Antibody Fv design against a TonB C-terminal domain-containing protein

The target, a TonB C-terminal domain-containing protein from Flavipsychrobacter stenotrophus: MKYLFLVATLTISSVASAQTTPPGGVSITQAGPKSPDSNGKTVYSFVEEMPGPSVDILEFLAKNIVYPDSARRRNIQGRVAIQFVVNEDGSLSDFKVVRGLGYGCDQEAIRVLKSMPLWKQAKQNGKAVKVLYTQPITFKLQ

The starting Fv: VH: EVQLVESGGGLVKPGGSLKLSCAASGFDFDFYWMSWVRQSPEKRLEWVATINDDGSGGYYPDSVKGRFTISRDNAKNTLYLQMSSLRSDDTAIYYCTRIRIQRRVIDYWGQGTILTVSS VL: DIVVTQSPKFMSTSAGDRVSITCKARQDIGDYLNWYQQKPGQSPKLLIYRASNRHTGVPDRFTGSGSGTDFTLTISSVQSEDVADYFCQQMKKFPLTFGAGTKLELK

Predicted starting complex, target first:
């Protein structure tokens, strides 16, 4: 995937049969592409069983977002995109703002994500793994 | 409103190649995973390929692996499927689909484009 | 691959009847089972995601239930507009797999 499917890949160690990877070209039996987390541990972008929230995330965000006063006063609206690692145990870490609004929205988005119950873990070849996940979050005034 | 408009289908001979396109509008294309799903003349649905939101990763079933390549251009809001070494059993309607990965579901389907592989 | 098996293949019923369509997965897929409706001449549309959650705009007469390996789509009072093919689909893990479909017709 990751090794992005067979005639092209970003390489995975246990199946060693890597080929040059066009986007989307890894073996279904291999995870990738890979990057390290803040502790140097392997994180995948695409795996066989992707992780997911254990609650409806859109409803959770809608109920739990507290609109920052500074954003509300300035009529700031839009979407932020927060990237994070879903760990083997379903916890979230290594939060990064990849598209922000400022005015407290980015921090509020991260706060609400941190308050979520544990996510359902990602798996590759039956083993729990770390996966990189991007969540867009909408800030809209009534 | 969400729109997914496929194009590029047609009649090809076995062993041939074809590239499908899907123009997306009405949503933030670069926030969504995208997929191709095909429907055979017998109306069976088969997953063909999935690409993640930034195009850095994707998956294929064994039936098309090595012959098909999914790609996306987020600046043009366009999804692609490059197909090669086509066989008669690739004959199908090919749907562009949007994945809401947070819910693990296909939540929008395009109208489809028809590929016929015949001598 | 996680095979999902759908039954019945065909269903002929009267307006107002309650009908059920089943989907069985060969292994535990939790609640990662989706249902799609395809009306004649149209592309599929989402009905139910994650076993039991109605997609926006889907009438209350459509109900999804089940978890693990056994799933059911129930239409509590069939309307003429419900004439369609219905497909289940697992999204627990890749490759994504669909049931063979159930054709619902009115008598």
């Amino acid at each position: 995937m990751k090794y992005l499917f067979l005639v092209a890949t970003l390489t995975i160690s246990s199946v060693a049969s890597a080929q040059t990877t066009p986007p989307g070209g890894v073996s279904i039996t291999q995870a990738g592409p890979k990057s390290p987390d803040s502790n140097g541990k392997t994180v995948y972008s695409f795996v066989e069983e992707m992780p997911g929230p254990s609650v409806d995330i859109l409803e959770f965000l809608a109920k739990n977002i507290v609109y920052p006063d500074s954003a509300r006063r300035r009529n700031i609206q839009g979407r932020v995109a927060i990237q994070f690692v879903v760990n083997e145990d379903g916890s979230l870490s290594d939060f990064k703002v990849v598209r922000g609004l400022g005015y407290g929205c980015d921090q509020e988005a991260i706060r609400v994500l941190k308050s979520m119950p544990l996510w359902k873990q990602a798996k590759q070849n039956g083993k729990a793994v770390k996966v990189l996940y991007t969540q867009p979050i909408t800030f809209k005034l009534q | 409103e969400v729109q997914l408009v496929e194009s590029g289908g047609g009649l090809v001979k076995p062993g041939g190649s074809l590239k499908l396109s899907c123009a997306a509008s009405g949503f933030d294309f670069d926030f969504y995973w995208m997929s191709w799903v095909r429907q055979s003349p017998e109306k069976r649905l088969e997953w063909v390929a999935t690409i993640n939101d930034d195009g850095s990763g994707g998956y294929y079933p064994d039936s098309v692996k090595g012959r098909f390549t999914i790609s996306r251009d987020n600046a043009k809001n366009t999804l692609y499927l490059q197909m090669s070494s086509l066989r008669s059993d690739d004959t199908a309607i090919y749907y562009c689909t949007r994945i809401r990965i947070q819910r693990r579901v296909i939540d929008y389907w395009g109208q489809g484009t028809i590929l016929t592989v015949s001598s | 691959d996680i095979v999902v098996t759908q039954s019945p293949k065909f269903m002929s019923t009267s307006a107002g009847d309650r009908v059920s369509i089943t989907c069985k997965a060969r292994q535990d897929i939790g609640d990662y089972l989706n249902w799609y409706q395809q009306k004649p001449g149209q592309s599929p549309k989402l009905l139910i995601y994650r076993a039991s959650n109605r997609h926006t705009g889907v009438p209350d007469r459509f109900t999804g239930s089940g978890s693990g390996t056994d799933f059911t789509l129930t239409i509590s009072s069939v309307q003429s507009e419900d004439v369609a093919d219905y497909f289940c689909q697992q999204m627990k893990k890749f490759p994504l797999t669909f049931g063979a479909g159930t054709k619902l017709e009115l008598k």

The site centred on target strands carrying R79, R99 and Y133 to P136, a loop from S45 to M50, and the stretch from D56 to L58. Binder residues are marked HC (heavy chain) or LC (light chain) and numbered sequentially along each chain. All structures and outcomes were computed, so each ranking was a prediction from a modelled interface, not a measurement. Each variant was built on and compared with the current lead, initially the starting Fv.

1. HC G58->P replaced a CDR-H2 glycine that grazed target V26 and F46. The variant ranked far worse and gave no reliable pose. Proline probably imposed a backbone shape that this position could not accept.

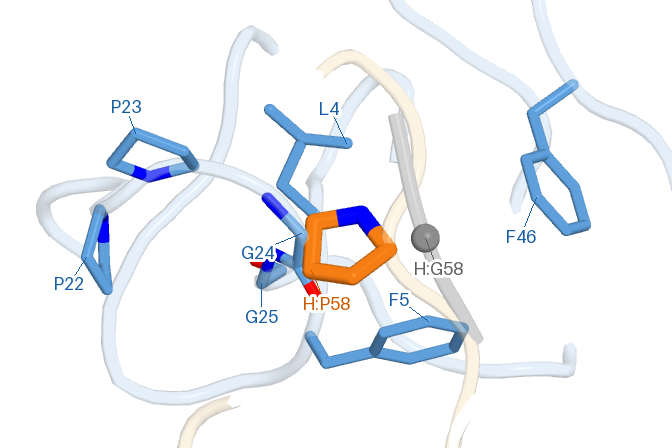
HC G58->P near target G24, G25 and F46, with the old residue gray, the new one orange and the target blue. Throughout, dashed lines are the polar contacts of just the one model drawn; the discussion ignores those that don't recur across predictions.

2. HC D28->S and HC R103->K changed residues that formed salt bridges with target R79 and D56, respectively, while LC Y49->F changed a framework residue brushing target D56. Together they ranked worse. The pose was uncertain, and although serine's lack of charge was a plausible cost, no replacement was isolated.

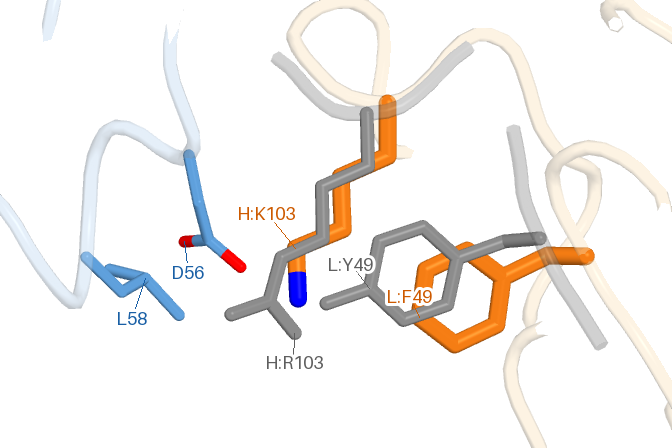
HC R103->K and LC Y49->F with target D56 and L58.

3. HC F31->Y added a hydroxyl to a CDR-H1 ring lying against target R79, A81, R99 and P136. It came with HC D53->W and LC K92->Y, at positions in slight contact with target T134 and E49, respectively. This combination ranked far worse and could not be placed with confidence. The added bulk, particularly the tryptophan, may have crowded the interface.

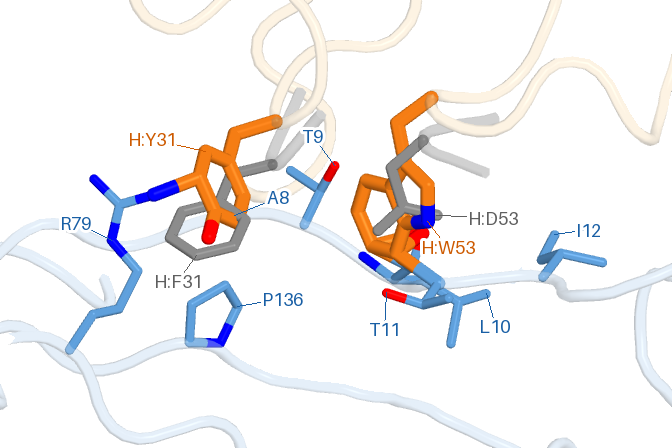
HC F31->Y and HC D53->W with target A8 to I12, R79 and P136.

4. HC S56->G, HC G58->P and HC R103->Y were combined. The serine had skimmed target P33 and S45, the glycine had grazed target V26 and F46, and the arginine had paired with target D56. The result ranked far worse, with no dependable pose. The proline had done similar harm alone and could have accounted for this.

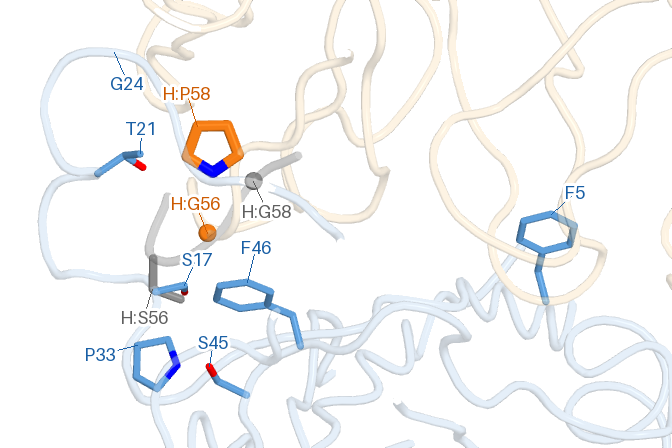
HC G58->P and HC S56->G near target P33, S45 and F46.

5. HC Q102->G removed a CDR-H3 side chain that rested on target I57, Y133 and Q135 and hydrogen-bonded to the last. The ranking was essentially unchanged, and glutamine was retained. Glycine made a backbone hydrogen bond to target Y133, which may have offset the lost contacts.

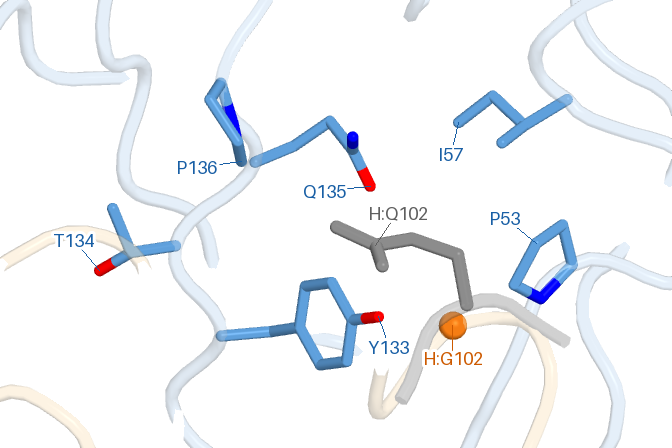
HC Q102->G with target P53, I57 and Y133 to P136.

6. HC Q102->T shortened the same glutamine beside target I57, Y133 and Q135. It ranked worse. In a shifted pose, threonine contacted target P53, I57 and Y133 and bonded to Y133 through its backbone. Since glycine had also given up the bond to target Q135, the likelier cost was fitting a branched side chain so close to the backbone.

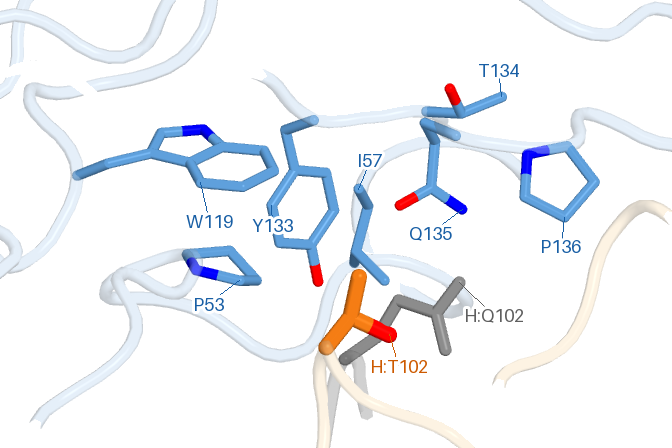
HC Q102->T with target P53, I57, Y133 and Q135.

7. HC D53->G removed a CDR-H2 carboxylate that only just reached target T134. The variant ranked better and became the current lead. Glycine made no lasting contact, the pose moved, and LC P95 lost its packing against target I28. The contacts did not explain the gain, though shedding an unpaired charge or freeing the loop might have helped.

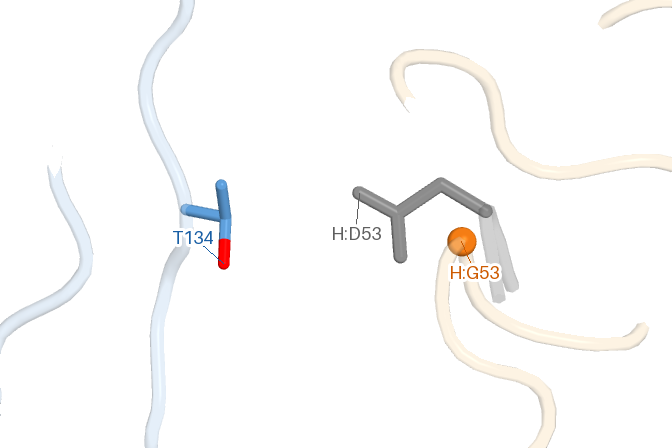
HC D53->G beside target T134.

8. HC S56->G replaced a CDR-H2 serine whose backbone now hydrogen-bonded to target S45. This ranked worse. Glycine held no steady contact, and as the Fv shifted, LC K93 lost a salt bridge to target E48. HC W47 and HC Y60 gained contacts with target I28, and HC K65 with target S27, apparently without compensating. Serine may have helped hold the loop in position.

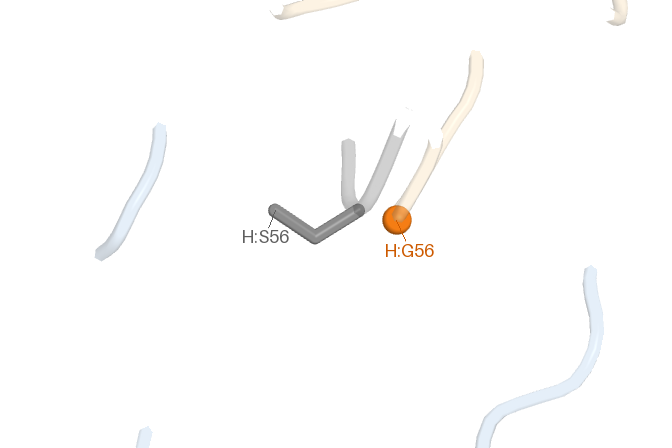
HC S56->G, with no target residue near enough to be drawn.

9. HC F31->L, HC S56->R and LC P95->A altered the ring on target R79, A81, R99 and P136, the serine bonded to target S45, and a proline now without steady contact. The variant ranked far worse. In the altered pose, leucine reached only target R79 and R99, arginine merely brushed target P33, alanine stayed unengaged, and LC F94 came off target F46. Reduced packing and the lost hydrogen bond may both have contributed.

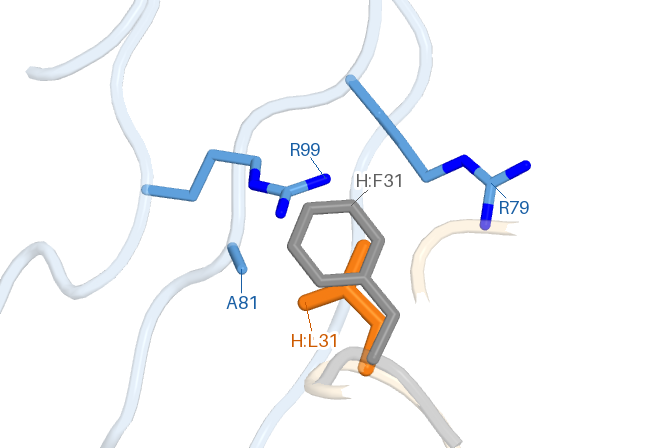
HC F31->L with target R79, A81 and R99.

10. HC N52->R replaced a CDR-H2 asparagine that hydrogen-bonded to the backbone of target S45 and lay against target F46. It ranked far worse, and no trustworthy pose emerged. A long, charged side chain probably did not fit so close to this target loop.

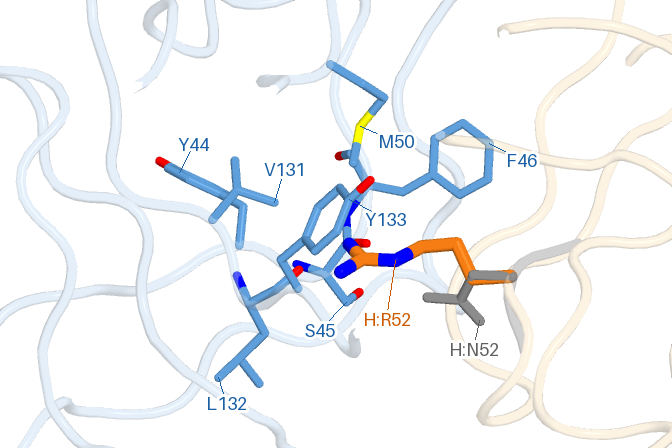
HC N52->R near target S45, F46, M50 and Y133.

11. HC D30->Y, LC Y32->F and LC P95->N came together. The aspartate had formed a salt bridge with target R99, the tyrosine had grazed target K120, and the proline had no regular partner. The set ranked far worse, leaving the pose unresolved. Losing the charge opposite target R99 was a likely but unisolated cause.

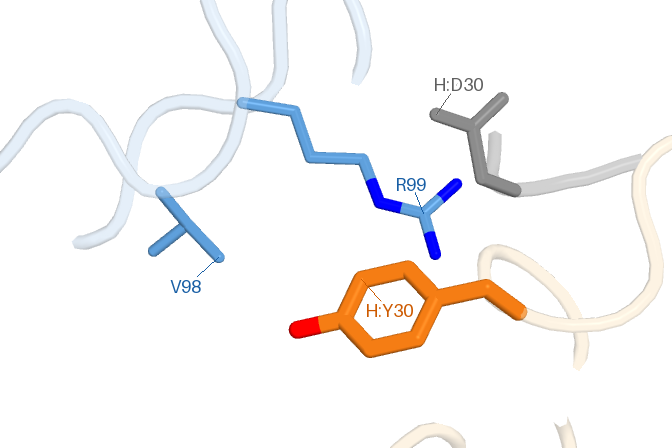
HC D30->Y with target V98 and R99.

12. HC W33->V shrank a CDR-H1 residue covering target F46 and M50, while HC D54->Q and HC I101->V changed marginal contacts with target Q83 and Y133, respectively. The variant ranked worse. The pose shifted, HC V33 had no stable contact, HC Q54 skimmed target T134, and HC V101 settled against target Y133. Losing tryptophan's broad hydrophobic face seemed the likeliest cost.

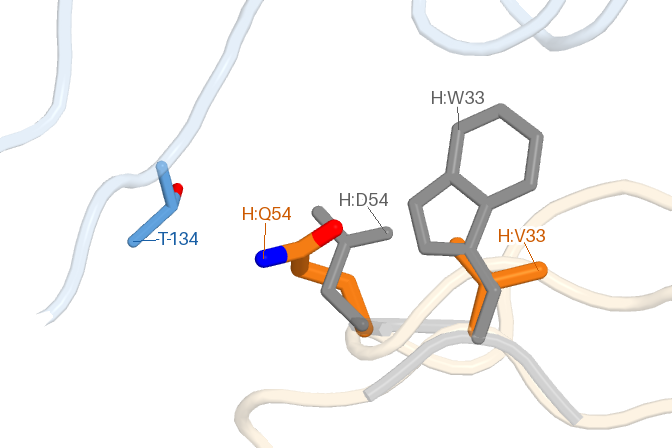
HC W33->V and HC D54->Q with target T134.

13. HC Y32->D put an acid in place of a CDR-H1 ring that lightly touched target R79. It ranked better and joined HC G53 in the current lead. The pose moved, but aspartate made no persistent contact that explained the result. Extra negative charge near target R79 and R99 may have helped at longer range.

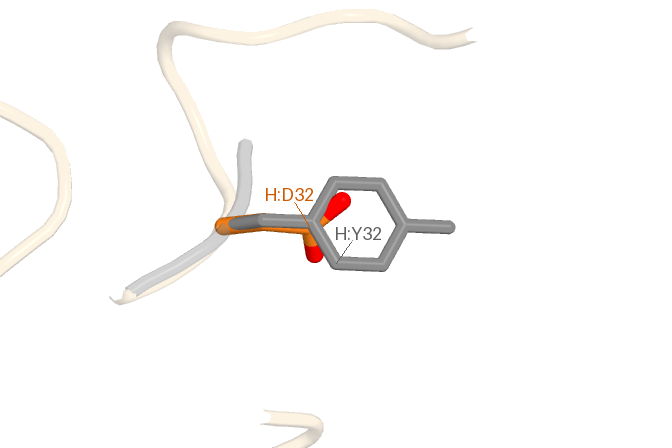
HC Y32->D, with no target residue within drawing distance.

14. HC F31->Y, HC R100->F and HC R103->Y changed the ring on target R79, A81, R99 and P136, a CDR-H3 arginine by now without steady contact, and the arginine paired with target D56. The variant ranked better, and all three replacements were carried forward. In a shifted pose, HC Y31 lay against target A81, V98, R99, T134 and P136. HC F100 and HC Y103 both met target L58, and HC Y103 also packed against and hydrogen-bonded to target D56. Covering the leucine while keeping a polar partner for the aspartate plausibly helped, though no replacement could be credited alone. The same tyrosines had appeared in variants 3 and 4, with different companions and an earlier lead.

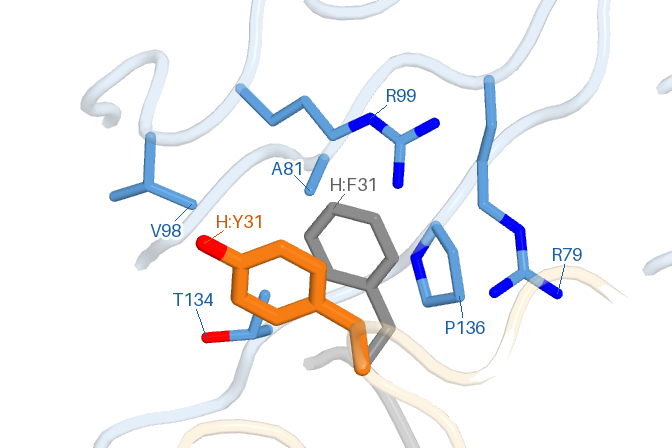
HC F31->Y with target R79, A81, V98, R99, T134 and P136.

15. HC N52->L replaced the asparagine, which by now only brushed target S45 and F46. It ranked about the same and was not kept. Leucine packed against target F46 and, as the pose shifted, LC K93 met target E48, without net benefit. Set beside variant 10, this suggested room for a moderate, neutral side chain, although the leads differed.

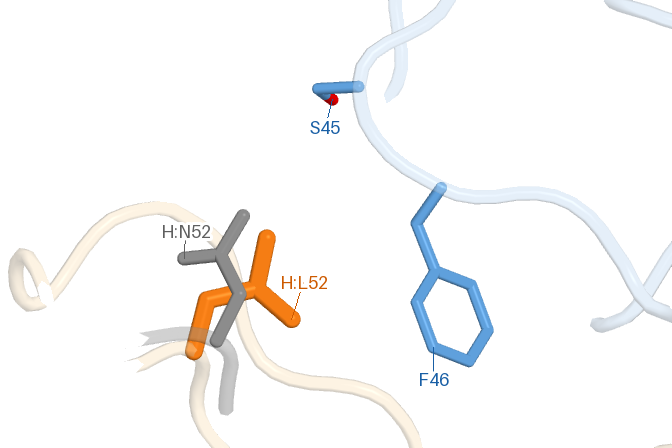
HC N52->L with target S45 and F46.

The best design was variant 14, which ranked far better than the start and had a confidently predicted interface. It carried HC F31->Y, HC Y32->D, HC D53->G, HC R100->F and HC R103->Y, with the LC unchanged.

Its sequence: VH: EVQLVESGGGLVKPGGSLKLSCAASGFDFDYDWMSWVRQSPEKRLEWVATINGDGSGGYYPDSVKGRFTISRDNAKNTLYLQMSSLRSDDTAIYYCTRIFIQYRVIDYWGQGTILTVSS VL: DIVVTQSPKFMSTSAGDRVSITCKARQDIGDYLNWYQQKPGQSPKLLIYRASNRHTGVPDRFTGSGSGTDFTLTISSVQSEDVADYFCQQMKKFPLTFGAGTKLELK

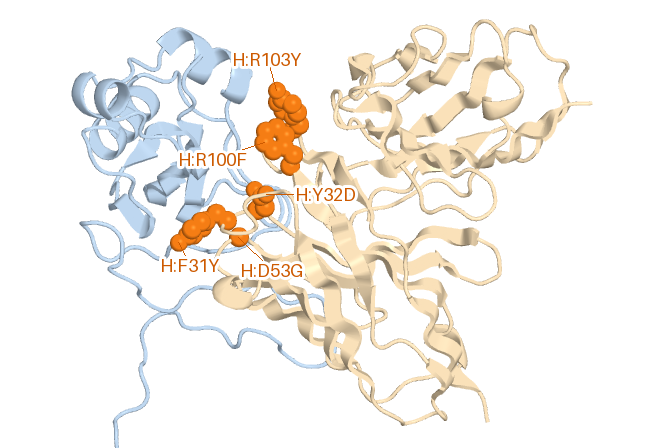
The whole final complex, with the target pale blue, the binder pale orange and side chains that differ from the start as orange spheres.

The predictions favored an acidic, aromatic CDR-H1. In the final model, HC D28 and HC D30 formed salt bridges with target R99, and HC D32 had gained one with target R79. HC Y31 covered the strand surface around target A81 and P136, while HC W33 covered target F46 and M50.

In CDR-H3, they favored aromatic rings at HC 100 and HC 103 against target L58, with a hydrogen-bond donor for target D56, though these gained only as a set with HC Y31. HC Q102 bonded to target Y133 and Q135, yet glycine served about as well. In CDR-H2, they favored glycine at HC 53 and HC 58, serine at HC 56, and asparagine or leucine at HC 52. HC Y59 and LC F94 supplied further rings against target F46 and E48 but were never varied.

The clearest things to avoid, by these predictions, were proline at HC 58 and arginine at HC 52, followed by glycine at HC 56 and threonine at HC 102. Removing CDR-H1's acids or its rings at HC 31 and HC 33, or adding bulk at HC 53, also looked unfavorable, though that evidence came only from combined replacements.